# Editing a nanobody against fluoroacetyl-CoA thioesterase

The target was fluoroacetyl-CoA thioesterase from Alphaproteobacteria.

Target sequence: MVQTLEVGATHTLDVLVTDANTAAHLAENGETLPPVFATPFMLAAMERACAAILSTTLEDGDVSVGAKIDVSHVAPSPVGVEVLTTARFTDREGPLYWFDVSAKDPGGLIGKGRIARAILSMDNLMARAEVRR

Starting nanobody, numbered sequentially: QVQLVESGGGLAKPGGSLRLSCVATGTSVRDAYAGWYRQAPGKDRELVAEILHNGQTGYADSVKGRFTISRDDAKNAVYLQMSDLKSEDTAVYYCNIIDVYFGGGGVAFDSYWGQGTRVTVSS

Backbone model:
Amino acid sequence: MVQTLEVGATHTLDVLVTDANTAAHLAENGETLPPVFATPFMLAAMERACAAILSTTLEDGDVSVGAKIDVSHVAPSPVGVEVLTTARFTDREGPLYWFDVSAKDPGGLIGKGRIARAILSMDNLMARAEVRR
Amino acid sequence: QVQLVESGGGLAKPGGSLRLSCVATGTSVRDAYAGWYRQAPGKDRELVAEILHNGQTGYADSVKGRFTISRDDAKNAVYLQMSDLKSEDTAVYYCNIIDVYFGGGGVAFDSYWGQGTRVTVSS
């Protein structure tokens, strides 16, 4: 089968927790949310780590996009700590590239799971998006 | 509604050739992932040939050099040219198409499969 990535390839990102990436920052309309690292930002860091691995195999005109996310966020991180997010490529099933992902702060594991991303042509993706207008 | 219709199977002699076709409606094969799988009686379904969105092709070792996968965007079809057929190629062959994009068919959805076309190679 097609082999473009080495199984076990990894990438780690470092994200500082600030007021801007807390759940409290996302609150609207009188909502009360805690001032800890927000799940959407943890997921974004995980996706960025996966995308960085895939960037080594992209041809001109291609992009990677998120496809599936199965991740648990299991601990809160306060403002001022750093979160290390690691992705590891495990296998490709058809058009889907699968990754084990984890995130840690100084207190240990804060999230883990699996993410799939796909590679498409940018032009095809944007054309399909425009049809939705 | 996505529909995949496989055809081109049948009876062949060892060393013979067959061309399988998979015609899609309700989805485009252009820039899509496509694969041909086969399942012999009592065995698990196995991937024998694939073509990626960018046209790269891959094959199982058992068929490499004998089978060729291709895609025809104008006819919205995927083909498997089988040459130098052997008795161990006897199986039901299935077309798999995965249309990967956001906003329509979704990336996190099930693969599309045809109902299969039978290939018998009698020795």

All structures were computer models, and their binding effects were predicted rather than measured.

## Y33D+D99E+V100I

The calculation strongly disfavored Y33D+D99E+V100I relative to the starting design, the first reference. In that binder, CDR1 residue Tyr33 lay against target Gly94 and Pro95. In CDR3, Asp99 formed a salt bridge with target Arg128, and Val100 met target Pro95, Ala118 and Leu120. The mutant had no reliable pose, and no single edit could be blamed.

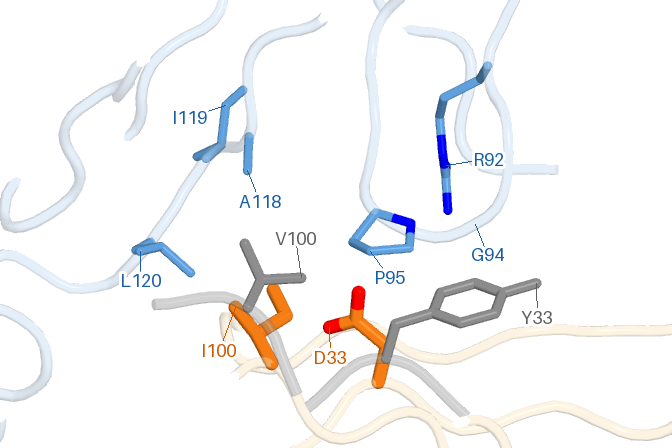
V100I and Y33D near target Gly94, Pro95, Ala118 and Leu120, with old side chains gray, new ones orange and target residues blue. Here and below, any dashes link polar atoms that lie close in one sampled model; the text counts only contacts that most of the models share.

## E50S

E50S was predicted to destabilize the complex greatly. Glu50, in the binder's CDR2, had packed against target Met1, hydrogen-bonded to the Val2 backbone and paired with Arg92. Short, neutral serine cannot form that salt bridge, which may explain why the model found no convincing placement.

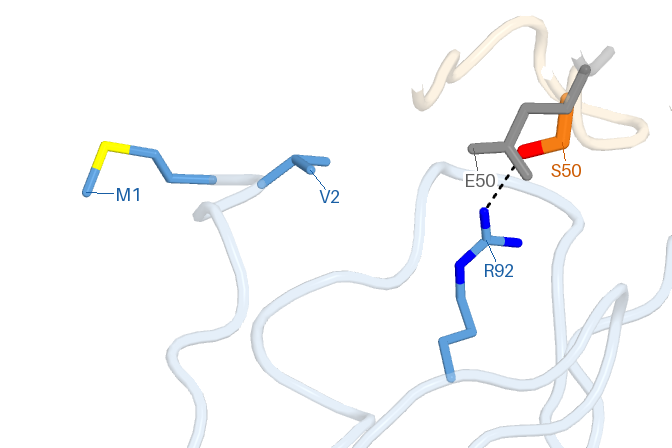
E50S with target Met1, Val2 and Arg92.

## Y33N+Q56G

Y33N+Q56G was also heavily disfavored by the calculation, leaving the pose uncertain. The edits removed the binder's ring beside target Gly94 and Pro95 and its CDR2 side chain against target Val2. Either loss of packing could have mattered.

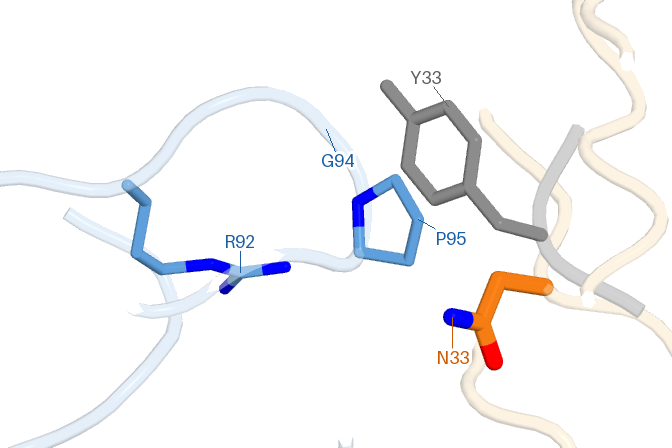
Y33N with target Arg92, Gly94 and Pro95.

## F109Q

The calculation favored F109Q, which became the reference. Neither side chain at this CDR3 position touched the target consistently, although binder Glu50 gained packing against target Val2. Any benefit may have been indirect.

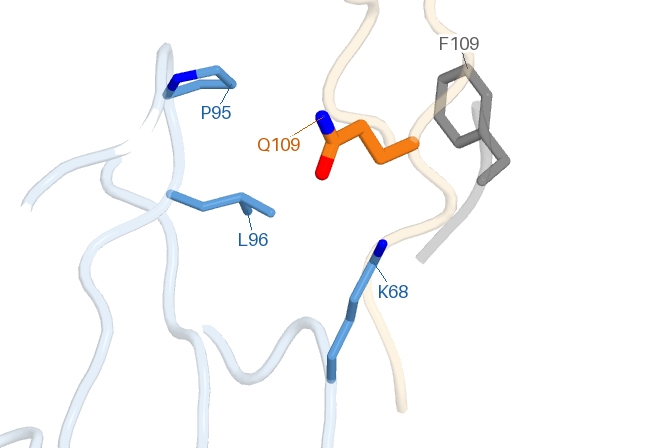
F109Q with target Lys68, Pro95 and Leu96.

## Y33W+V107G

Predicted to stabilize the complex, Y33W+V107G was carried forward alongside F109Q. Binder Trp33 covered target Gly94 and Pro95 as tyrosine had, while Gly107 gave up valine's contact with target Ala67. A broader ring plausibly suits the exposed backbone and proline of this loop, but the edits were not tested separately.

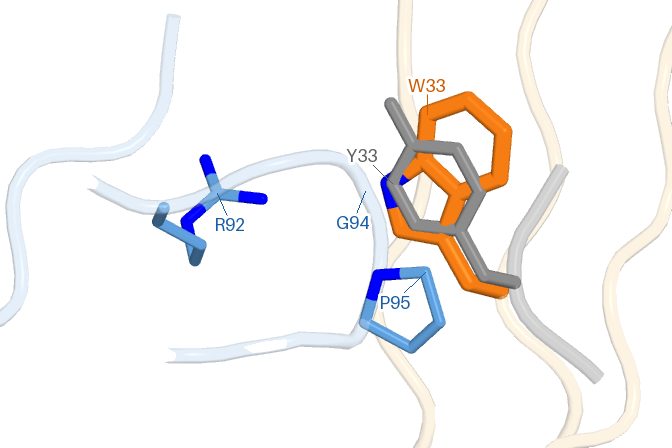
Y33W with target Arg92, Gly94 and Pro95.

## G58S

G58S was strongly disfavored by the calculation. This CDR2 position only grazed target Met1 and Val2, before and after. However, binder Glu50 lost its hydrogen bond to the target's Val2 backbone, and binder Tyr59 lost its backbone bond to target Met1. Even a small side chain apparently disturbed the seating of the target's N-terminus.

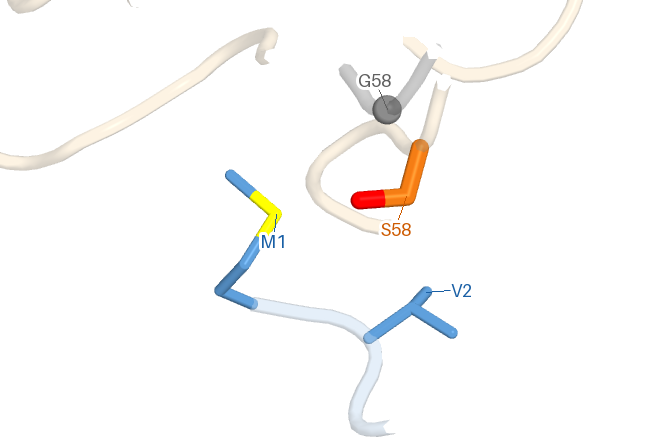
G58S with target Met1 and Val2.

## E50D+F102L

The calculation disfavored E50D+F102L. Binder Asp50 retained the hydrogen bond and the salt bridge to target Arg92, but no longer packed against target Val2. In CDR3, Leu102 lost phenylalanine's faint contact with target Arg128. The shorter acid may have fitted less well, though either edit could have been responsible.

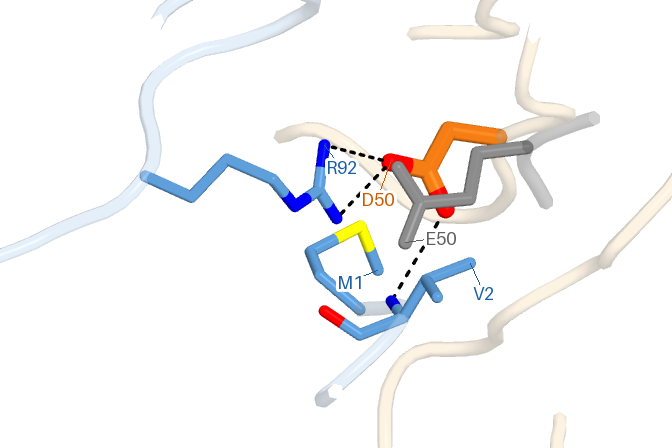
E50D with target Met1, Val2 and Arg92.

## L52F+F102M

L52F+F102M was predicted to destabilize the complex. In the binder's CDR2, Phe52 kept leucine's contact with target Val2 and reached Arg92, while Met102 remained peripheral. Binder Gln56 gained a hydrogen bond to target Glu59. However, binder Leu47 and Glu50 lost their packing on target Met1, and Glu50 its bond to Val2, suggesting that the ring crowded this region.

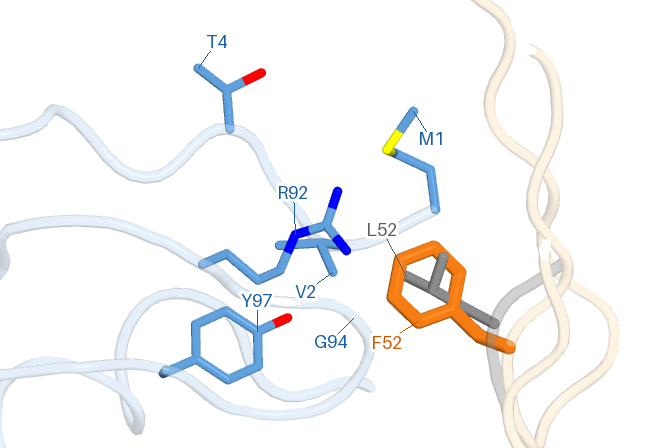
L52F with target Met1, Val2, Thr4 and Arg92.

## D31G+F102G+G106P

D31G+F102G+G106P was favored by the calculation, and all three edits joined the reference. Binder Gly31 surrendered aspartate's hydrogen bond and packing with target Asn124, Gly102 only brushed target Arg128, and Pro106 made no lasting contact. New hydrogen bonds linked the binder's Val100 backbone to target Arg128, and binder Tyr101 to the target's Gly66 backbone. Flexible glycine and rigid proline may together have repositioned CDR3.

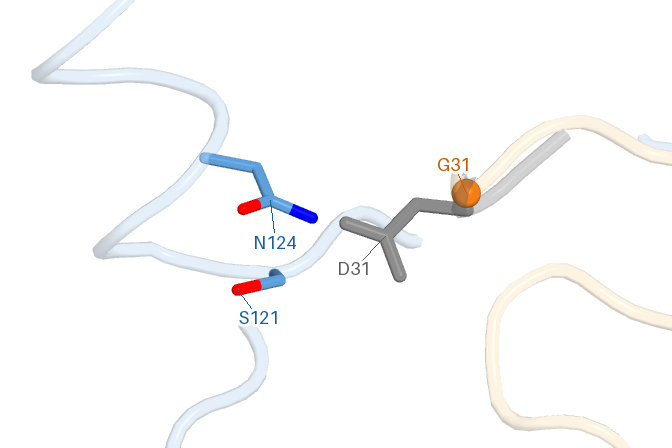
D31G with target Ser121 and Asn124.

## T57I

T57I left predicted stability essentially unchanged and was not retained. Both side chains at this CDR2 position merely skimmed target Val2, so added hydrophobicity presumably had little to act on.

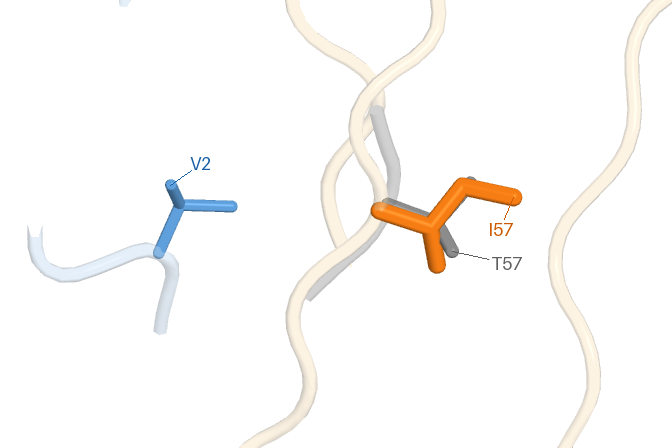
T57I with target Val2.

## E50D+Y59F

The calculation disfavored E50D+Y59F. Binder Asp50 preserved glutamate's contacts, but Phe59 lost the backbone hydrogen bond to target Met1. Binder Asn54 and Gln56 also let go of target Glu59 and Val2, respectively, although binder His53 gained a bond to the target's Ile119 backbone. Shortening the acid may have shifted CDR2.

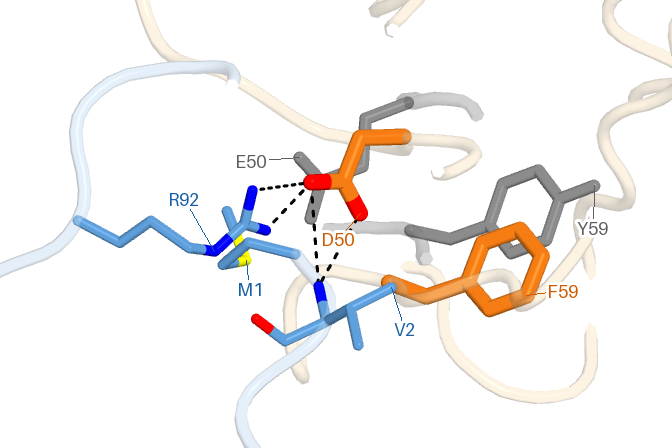
E50D and Y59F with target Met1, Val2 and Arg92.

## L52Q+Y101L

L52Q+Y101L was predicted to make the complex less stable. Binder Gln52 still met target Val2. Leu101 kept tyrosine's packing on target Leu120 and Leu125 and added Asn124 and Arg128, taking over the backbone bond to Arg128 from binder Val100. It lost target Val65 and the hydrogen bond to Gly66, probably because leucine lacks tyrosine's reach and hydroxyl. Placing polar glutamine against valine may also have contributed.

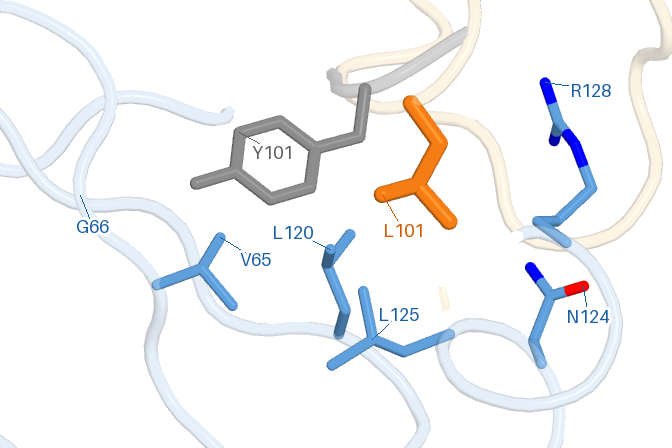
Y101L with target Val65, Gly66, Leu120, Asn124, Leu125 and Arg128.

## N54I+D99L

N54I+D99L was disfavored by the calculation. The binder lost Asn54's hydrogen bond to target Glu59 and Asp99's salt bridge with target Arg128, and both replacements made only glancing contact. Gains elsewhere, including binder Gln109 packing on target Leu96, evidently did not compensate. Hydrocarbon side chains seemed poor partners for these charged groups.

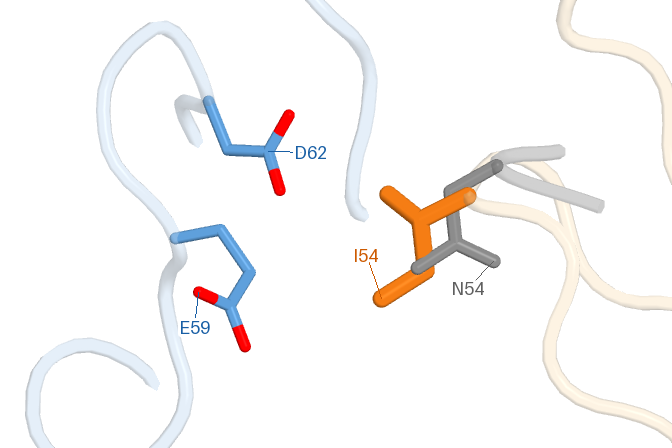
N54I with target Glu59 and Asp62.

## G31Y+W33Y+V100P

The calculation predicted that G31Y+W33Y+V100P would destabilize the complex. Binder Tyr31 gained packing on target Asn124, and Tyr33 still covered target Gly94 and Pro95. Pro100 stayed on target Pro95, exchanged Ala118 for Leu120 and lost the backbone bond to Arg128. Binder Tyr101 took up that bond but released target Gly66. Proline may have distorted CDR3, although its effect was not isolated.

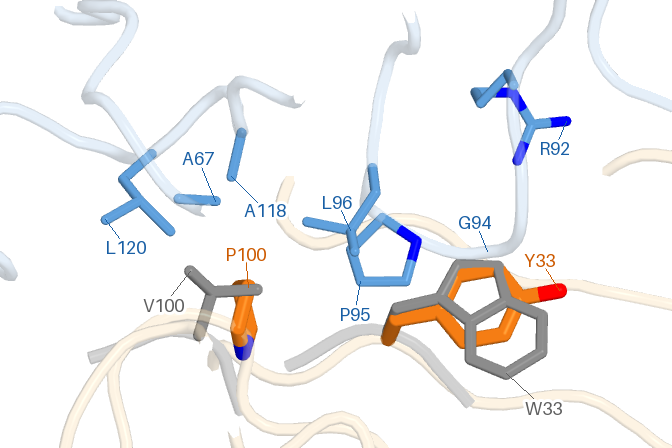
V100P and W33Y with target Gly94, Pro95, Ala118 and Leu120.

## Y59F

Y59F alone was about neutral in the calculation and was not kept. Binder Phe59 retained the backbone hydrogen bond to target Met1, an interaction that needs no hydroxyl. This pointed to E50D as the likelier liability in the earlier E50D+Y59F mutant.

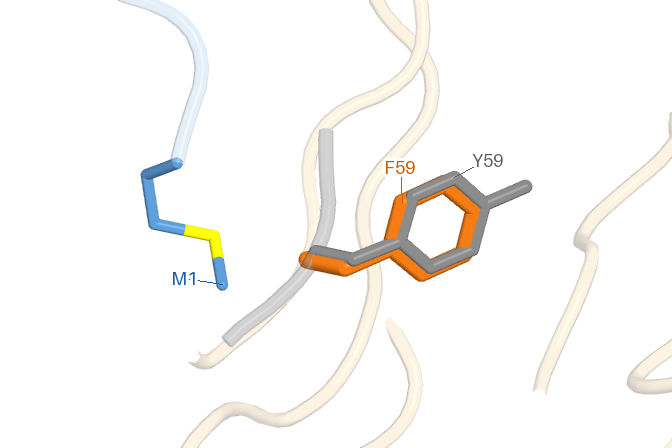
Y59F with target Met1.

## G58H

G58H was predicted to destabilize the complex. Binder His58 made only slight contact with target Arg92, while binder Leu47 and Glu50 lost their packing on target Met1, and Glu50 its bond to Val2. As with serine, replacing glycine appeared to unsettle the neighboring contacts.

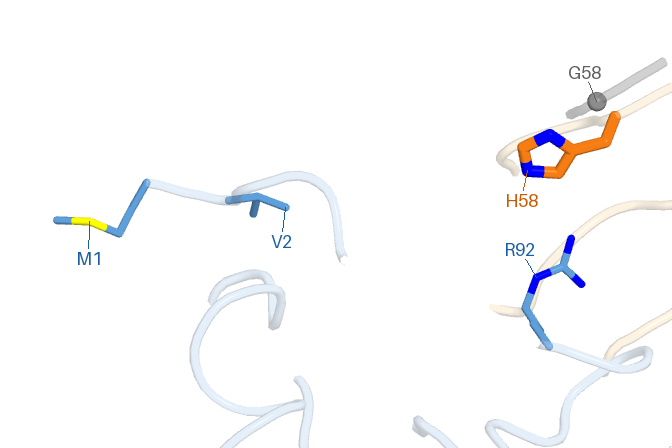
G58H with target Met1, Val2 and Arg92.

## The final design and the target's preferences

The best design carried D31G+Y33W+F102G+G106P+V107G+F109Q. The calculation greatly favored it over the starting nanobody, and its interface was modeled with confidence.

Final sequence: QVQLVESGGGLAKPGGSLRLSCVATGTSVRGAWAGWYRQAPGKDRELVAEILHNGQTGYADSVKGRFTISRDDAKNAVYLQMSDLKSEDTAVYYCNIIDVYGGGGPGAQDSYWGQGTRVTVSS

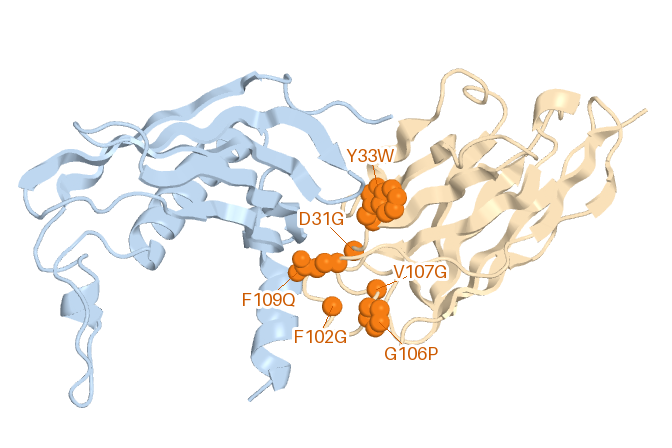
The final complex, with the target pale blue, the binder pale orange and side chains that differ from the start as orange spheres.

Around target Met1, Val2 and Arg92, the predictions favor a long acid at binder position 50 and glycine at 58, the preferences best supported by single edits. Framework Leu47, Leu52 and Gln56 supply packing there, while position 59 bonds through its backbone and accepts tyrosine or phenylalanine. Target Gly94 and Pro95 appear to suit an aromatic ring at binder position 33, flanked by hydrophobic Ile98 and Val100. Binder Tyr101 offers both a ring for target Val65, Leu120 and Leu125 and a hydrogen bond to Gly66.

The target's charged residues have polar partners in the final model: binder His53 for Asp62, Asn54 for Glu59, Asp99 for Arg128 and Asp110 for Lys68. Binder Gln109 rests on target Ala67.

The predictions argue against shortening or neutralizing binder Glu50 and against replacing Gly58. More tentatively, because these edits came in combinations, they disfavor small polar residues at binder position 33, phenylalanine or glutamine at 52, hydrophobic residues at 54 and 99, proline at 100 and leucine at 101.